The binder covered a surface of the ImmA/IrrE family metallo-endopeptidase from Peptacetobacter where short strands rich in tyrosine and isoleucine met polar loops and neighbouring helices. It was a minibinder of 63 residues. All structures and binding changes described here were computed, not measured.

Target sequence: MTKFEQLLDLAEKENIIVKFVDEIPEYRSEALYVARHGIRMILLANFLKDNMIHMTEVLAEELGHHFTSAGNNINPTNYFDKLTIAKCENKALRWACNFLVPIDELMVALRKNLSNIHELSDELSVSKDILLQSFYYLSLNHDYLHITDNRYLILSNYPNVYIYNKF

Starting binder sequence: MEKKKIKSLKSKKVKKNGREYARVKAEFEDGSIEVFDFPKNDPEFTKEDQLKFIENRSGYKIV

This is the structural model for those sequences.
């Protein structure tokens, strides 16, 4: 089951309608999360179907808004509201990264002895940007992670990330 | 994954994300400069490990 299919299943369990449209309301967005009058909906632009990886990442972030929203982040009215919105966007992106790149799947991929960001992003079926963002969030809580044997993922130098063989 | 010979090292204590690091500025003999943050007082990442990491880079840089 692809990550996209898993996200669709998750939206269904949460009673969120996912709908493809030709144009997103409120000019130039790829997607929109709407929660009004007890109806929750995610609108996805039809053109996203041309790039499955990107479409999946867009849906993950929109679902991130659902799982991390505090109810006040949709309509900012002052400076404090804008700061709250920014924090909610960060939370949504962090949720999406954790869903798309779970730490256990990252460790499995790293055990395959992949040698660069391109091979790793292909293995995980994510963009390099999402993978870099996932490393950022991991680096906030980890200086390094043990992969297997004497191999470590070194995160303390983010944005420089290394695999180190400790012998 | 080339070894680079170190010309000089400078370090200072820095704090980020609520944790302390040794920030090491390495100047290499080829004139390049790189900066590394190493955990302080970590038995899994000793000063010897740090030196090997700086010189050998036997792991690969993902980014």
């Amino acid at each position: 089951m692809t990550k996209f299919e898993q996200l669709l299943d998750l939206a269904e369990k949460e009673n969120i309608i996912v709908k493809f449209v030709d144009e997103i309301p409120e000019y130039r967005s790829e997607a929109l999360y709407v929660a009004r009058h007890g109806i929750r909906m995610i609108l996805l632009a039809n053109f996203l179907k041309d790039n499955m990886i990107h479409m999946t990442e867009v849906l993950a972030e929109e679902l991130g808004h659902h799982f991390t929203s505090a109810g006040n982040n949709i309509n900012p009215t002052n400076y404090f509201d804008k700061l709250t919105i920014a924090k909610c966007e960060n939370k949504a992106l962090r949720w999406a990264c954790n869903f798309l790149v779970p730490i256990d799947e990252l460790m499995v991929a790293l055990r395959k002895n992949l040698s660069n960001i391109h091979e790793l992003s292909d293995e995980l079926s994510v963009s390099k940007d999402i993978l870099l963002q996932s490393f950022y969030y991991l680096s906030l809580n980890h200086d390094y992670l043990h992969i297997t044997d004497n191999r470590y993922l070194i995160l303390s130098n983010y944005p420089n990330v290394y695999i180190y063989n400790k012998f | 994954m080339e070894k680079k010979k170190i010309k000089s090292l400078k370090s200072k204590k820095v704090k980020k994300n609520g944790r302390e690091y040794a920030r090491v500025k390495a100047e290499f003999e080829d004139g390049s400069i790189e900066v590394f943050d190493f955990p302080k007082n970590d038995p899994e990442f000793t000063k010897e490990d740090q030196l090997k990491f700086i010189e050998n880079r036997s792991g690969y840089k993902i980014v």

At the outset, binder residues 16 to 21 met the target around L140, D143 and S156. The binder's helix and the loop before it lay over target Y144, I154, Y162 and Y164, while its C-terminal tail paired backbone to backbone with target V161 and I163. Each variant was made from the best design so far, called the baseline, and every replacement was in the binder.

## Variant 1: K16A/F36M/E44D

The predicted affinity of K16A/F36M/E44D came out far behind that of the starting design. K16 had donated a hydrogen bond to the backbone of target S156, and F36 had only grazed the surface. E44 had rested on target Y144, hydrogen-bonded to Y152 and formed a salt bridge with K166. The variant could not be placed reliably. Shortening two polar side chains may have broken their links, but the effects could not be separated.

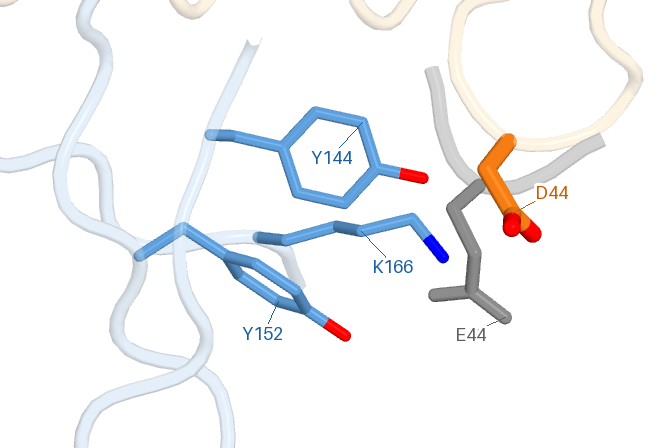
E44D overlaid on the earlier pose, with the old side chain in gray, the new one in orange and target Y144, Y152 and K166 in blue. Throughout, dashed lines are the polar contacts of just the one model drawn; the text counts only contacts that most of the models share.

## Variant 2: V63S

Set against the baseline, V63S showed superior predicted binding. The terminal valine had lain against target L132 and V161. Serine gave up L132 but stayed on V161 and hydrogen-bonded to the backbones of target P159 and V161, suggesting that this spot suited a small polar group. Elsewhere, binder F53 gained target I154, and binder R57 and Y60 gained target Y162, though packing against target S115 and S156 was lost. V63S was carried forward.

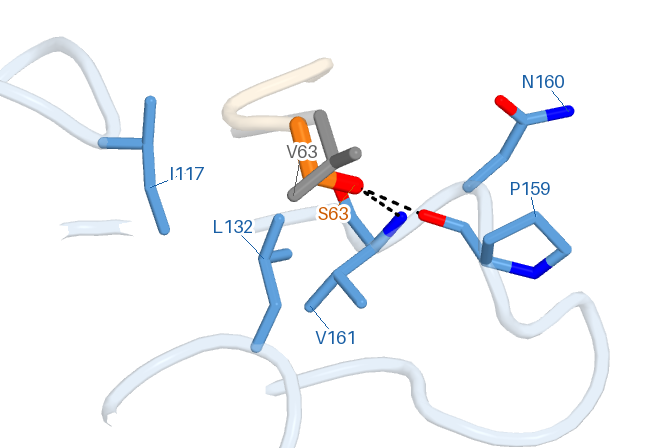
V63S beside target L132, P159, N160 and V161.

## Variant 3: D49N

In silico, D49N was expected to lower affinity sharply. In the helix, D49 had made a backbone-mediated hydrogen bond with target Y164 and leaned on K166. Asparagine merely brushed Y164, and binder F45, F53 and R57 each lost some packing. Because the two side chains are similar in size, the likely cause was the loss of negative charge beside the target lysine.

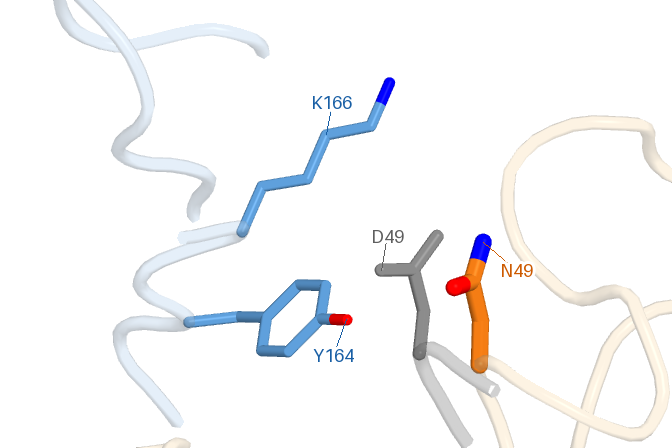
D49N with target Y164 and K166.

## Variant 4: F45K

The modelled affinity of F45K fell far short of the baseline. From the loop before the helix, F45 had nestled against target Y144, I154 and Y164. With lysine there, no dependable binding arrangement emerged. A flexible, charged chain was presumably a poor substitute for a flat ring on this largely nonpolar patch.

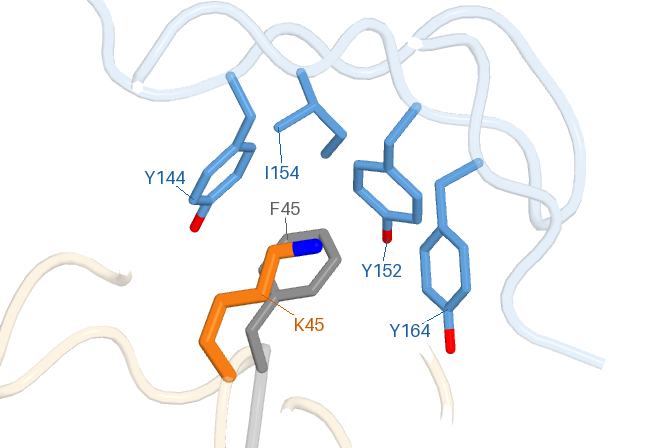
F45K superposed on the baseline pose, near target Y144, Y152, I154 and Y164.

## Variant 5: E44I/D49Y/F53S

Compared with the baseline, E44I/D49Y/F53S was computed to be a far inferior binder. E44 and D49 had supplied hydrogen bonds around target Y152, Y164 and K166, while F53 in the helix had covered target I154, Y162 and Y164. The new contacts were uncertain because the binder's position was unresolved. Removing the acids or the ring could each have contributed.

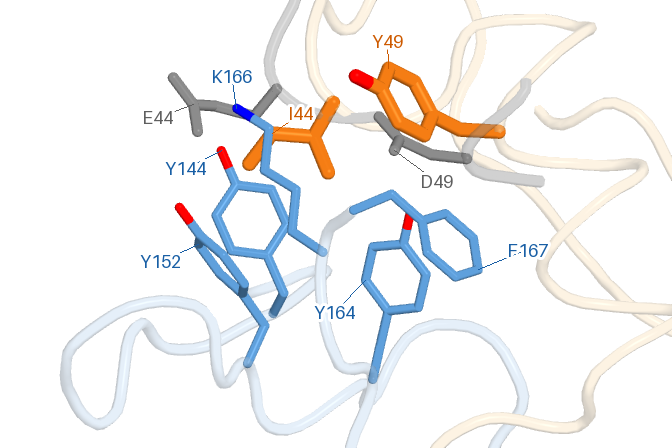
E44I/D49Y among target Y144, Y152, Y164, K166 and F167.

## Variant 6: F53A

F53A alone was predicted to reduce affinity greatly. It left only a methyl group where the ring had met target I154, Y162 and Y164, and it yielded no trustworthy complex. Alanine was probably too small to bridge the gap between the helix and these side chains.

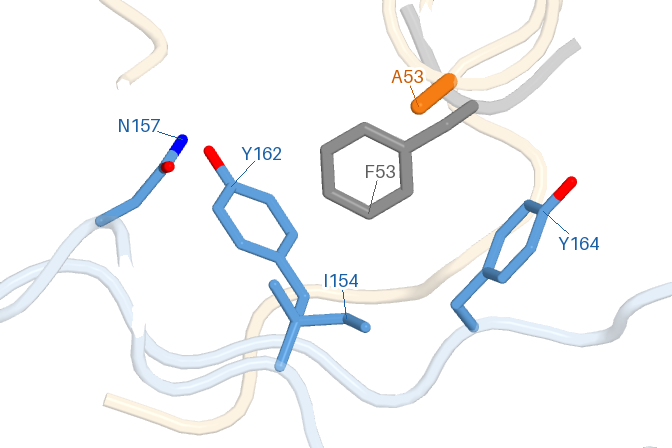
F53A facing target I154, N157, Y162 and Y164.

## Variant 7: D37N/E44K/Y60M

In computed affinity, D37N/E44K/Y60M came out behind the baseline. N37, in the third strand, retained the backbone-mediated bonds to target S156 and N157. In the tail, M60 preserved the packing on target Y162, I163 and Y164 and the backbone pairing with I163. K44 lay against target Y144, Y152 and K166 but lacked the glutamate's hydrogen bonds. Charge reversal beside a target lysine was a plausible cost, although it was not tested alone.

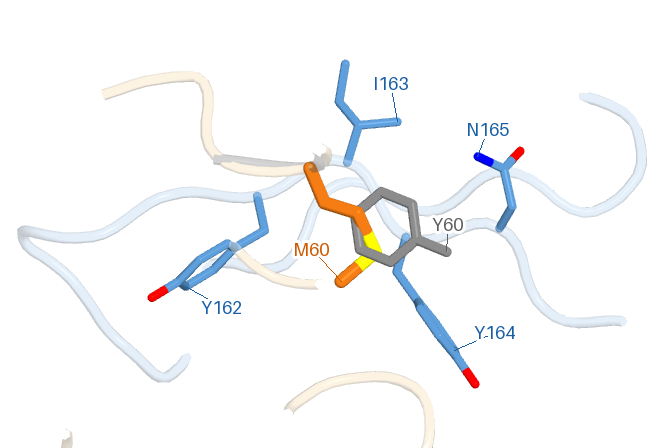
Y60M alongside target Y162, I163, Y164 and N165.

## Variant 8: E44T/F53R/I62Q

The predicted binding of E44T/F53R/I62Q was much inferior to the baseline's. In the tail, I62 had contacted target N116, F135, V161 and I163, with backbone bonds to I117 and V161. No reliable placement was found for the variant. It put polar groups at two hydrophobic contact points, 53 and 62, and shortened the side chain that had reached target Y152, so several explanations remained open.

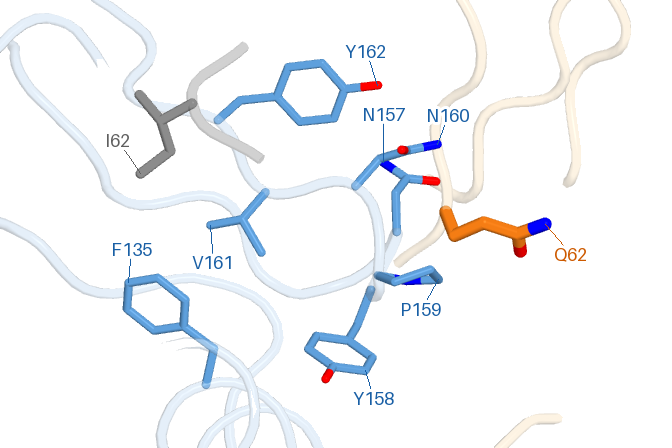
I62Q overlaid on the baseline pose, with target F135 and the stretch from N157 to Y162.

## Variant 9: K52H/K61L/I62Q

K52H/K61L/I62Q was expected to weaken binding. In the helix, H52 hydrogen-bonded to target Y164 and packed against it and F167, both of which lysine had only skimmed. The tail, however, rearranged. L61 abandoned the lysine's contacts with target N160 and Y162 and took over much of the site held by binder I62, leaving Q62 just grazing target I117. Binder Y60 and S63 lost their backbone pairing, a disruption that may have outweighed the histidine's new contacts.

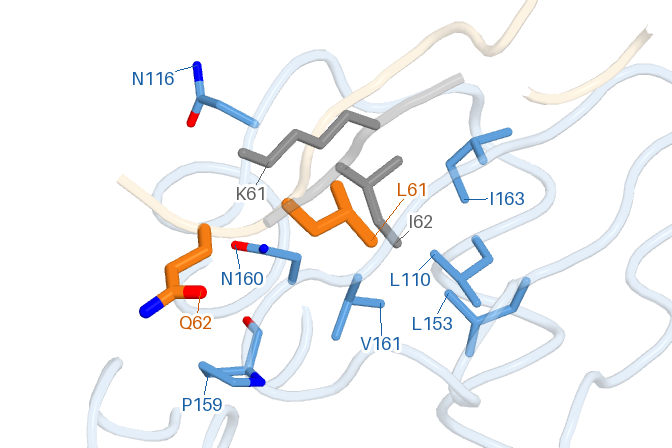
K61L/I62Q with the old binder superposed on the new pose, near target N116, N160, V161 and I163.

## Variant 10: F45M/D49L/F53W

The modelled affinity of F45M/D49L/F53W trailed the baseline by a wide margin. All three original residues had touched target Y164, and the variant had no well-defined position. Hydrophobic character alone was apparently insufficient. The lost charge at 49, the lost ring at 45 or the added bulk at 53 could have been responsible.

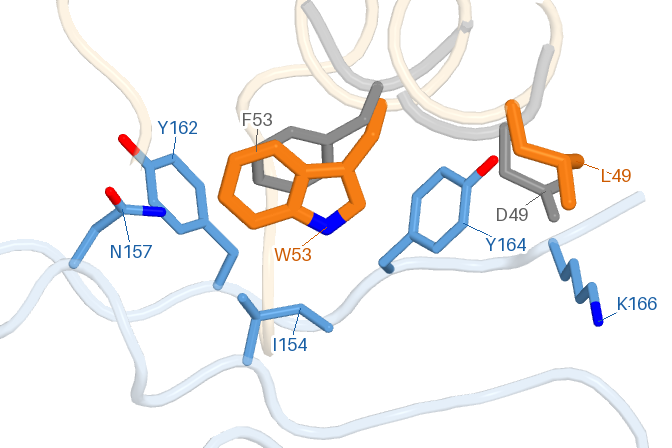
D49L/F53W laid onto the baseline pose, with target I154, Y162, Y164 and K166.

## Variant 11: F53I

Against the baseline, F53I was superior in predicted binding. Isoleucine kept the ring's contacts with target I154 and Y164 while releasing Y162. Nearby, binder D49 exchanged its backbone-mediated bond to target Y164 for a side-chain bond and packing, and binder F36 settled against target N157. Taken with F53A, this suggested that position 53 needed nonpolar bulk but not an aromatic ring. The baseline became F53I/V63S.

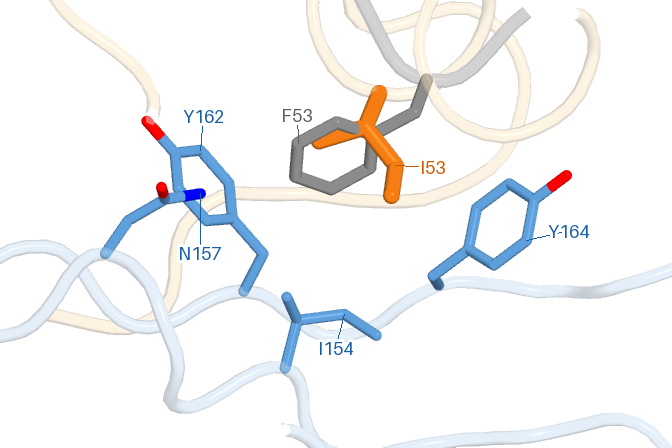
F53I opposite target I154, N157, Y162 and Y164.

## Variant 12: D49N

On the new baseline, D49N was predicted to cut affinity severely. Here the aspartate had hydrogen-bonded to and packed against target Y164 while forming a salt bridge with K166. The asparagine variant gave no credible complex. An amide can still hydrogen-bond but cannot form an ion pair, so the result again pointed to charge.

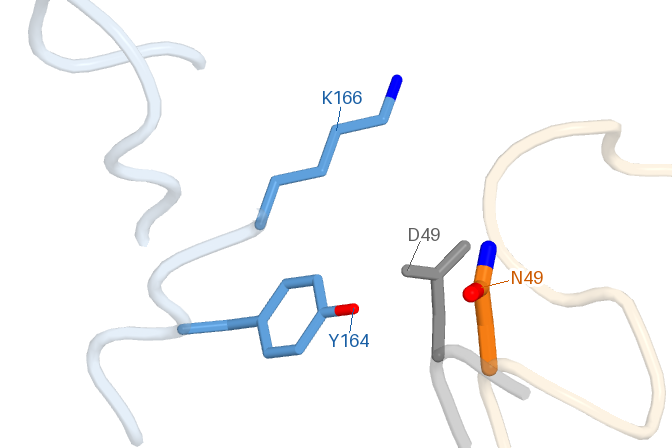
D49N next to target Y164 and K166.

## Variant 13: R19W

The computed affinity of R19W came out behind the baseline. From the second strand, R19 had bonded to the backbones of target S139 and L140, lain against N141 and formed a salt bridge with D143. Tryptophan made no lasting contact, and binder N17 lost target L140. The rigid, neutral ring seemed unable to replace arginine's reach, charge and hydrogen-bond donors.

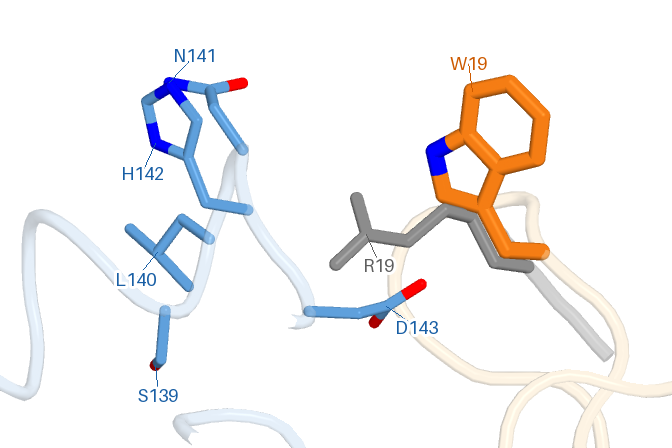
R19W beside the target segment from S139 to D143.

## Variant 14: P39H

Set beside the baseline, P39H showed far inferior modelled binding. P39, in the third strand, had sat against target D143, which histidine scarcely reached. Packing on target Y144 also passed from binder D42 to E44. These modest shifts did not explain so large a loss, though proline's restraint of the backbone may have mattered.

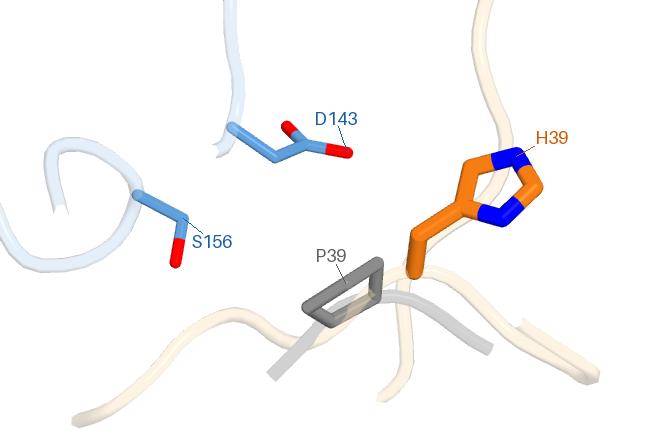
P39H with target D143 and S156.

## Variant 15: Y60L

In silico, Y60L lowered the expected affinity. In this baseline, Y60 had hydrogen-bonded to the backbone of target L114, packed against S115 and I163, and paired with the I163 backbone. Leucine touched only target N116. The bonds from binder K61 to target N160 and from binder I62 to target I117 also disappeared, suggesting that tyrosine helped seat the whole tail.

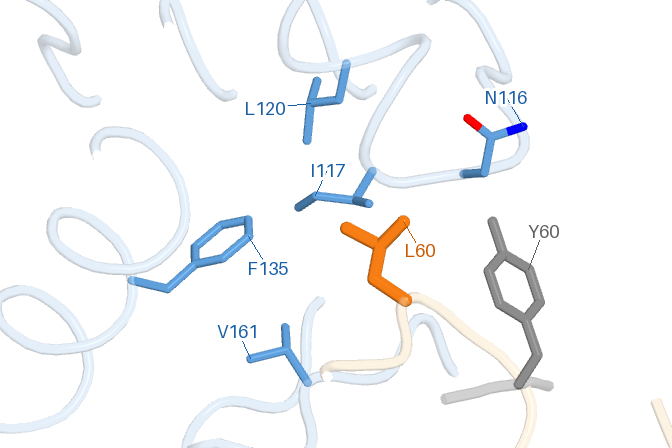
Y60L with the old binder laid onto the new pose, near target N116, I117, L120, F135 and V161.

## Variant 16: Y21L/K40L/R57P

The predicted affinity of Y21L/K40L/R57P came out ahead of the baseline. In the second strand, L21 surrendered the tyrosine's hydrogen bond and packing with target D143. In the loops, position 40 made no steady contact before or after, and P57 came only fleetingly close to target Y162. However, binder R19 gained packing on target H142 and D143, and binder P39 on target Y144. The benefit may therefore have been indirect, and no single replacement could be credited. All three were carried forward.

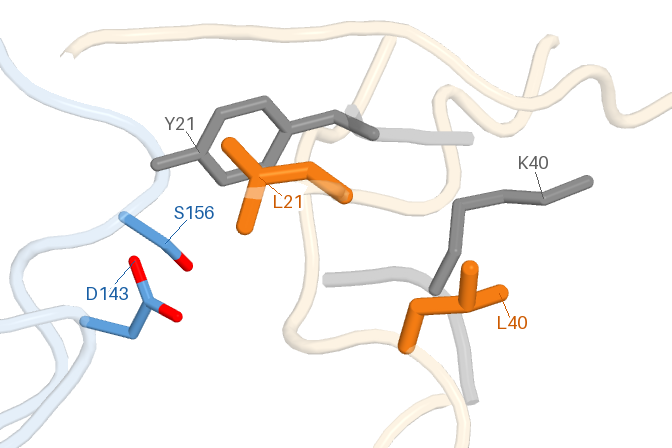
Y21L/K40L with target D143 and S156.

## Variant 17: Y60E

Relative to that baseline, Y60E was far inferior in computed binding. Glutamate kept the backbone pairing with target I163 but lost the tyrosine's packing on Y162, I163 and Y164. Binder K16 and R19 also lost contacts, while binder E34, F36 and D37 gained some around target S156 and N157. Backbone pairing apparently could not compensate for a charged group on this hydrophobic stretch.

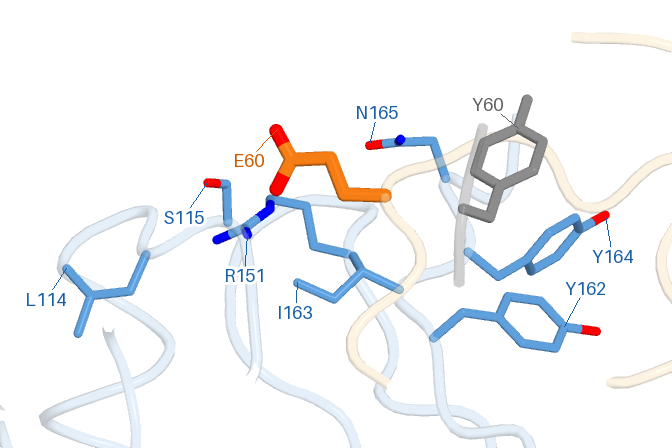
Y60E amid target L114, S115, Y162, I163 and Y164.

## The resulting design and its target

The best design overall was variant 16, which carried Y21L/K40L/F53I/R57P/V63S relative to the start. It was predicted to bind far better than the starting design, and its interface was modelled with confidence.

Final binder sequence: MEKKKIKSLKSKKVKKNGRELARVKAEFEDGSIEVFDFPLNDPEFTKEDQLKIIENPSGYKIS

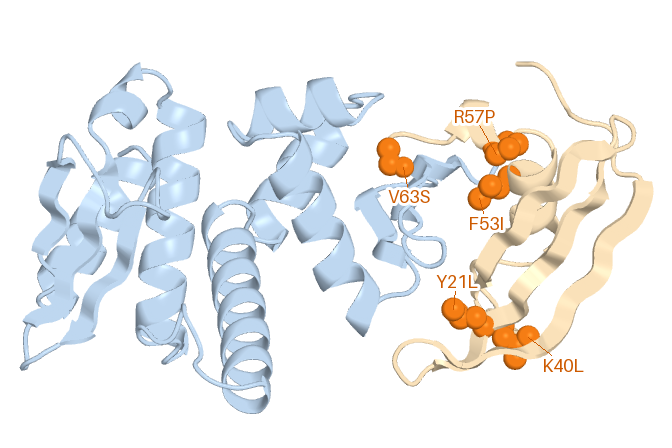
The whole final complex, with the target in pale blue, the binder in pale orange and the side chains that differ from the start as orange spheres.

The predictions favored a hydrophobic centre over target I154, Y162 and Y164, supplied by phenylalanine at binder position 45 and a substantial nonpolar residue at 53, where isoleucine did best. Complementary charges flanked it, with binder D49 facing target K166 and binder R19 facing target D143 and the nearby backbone. Proline was preferred to histidine at 39. Along the tail, the predictions favored backbone pairing with target V161 and I163, tyrosine at 60 and a small hydrogen-bonding residue at 63. Binder I62 also covered a hydrophobic patch, but it and E44 were replaced only in combinations, so their individual importance remained uncertain.

The changes to avoid, on this computed evidence, were placing charge on the packing surfaces at 45 or 60, shrinking 53 to alanine, neutralising 49 or 19, and unsettling the tail's backbone pairing.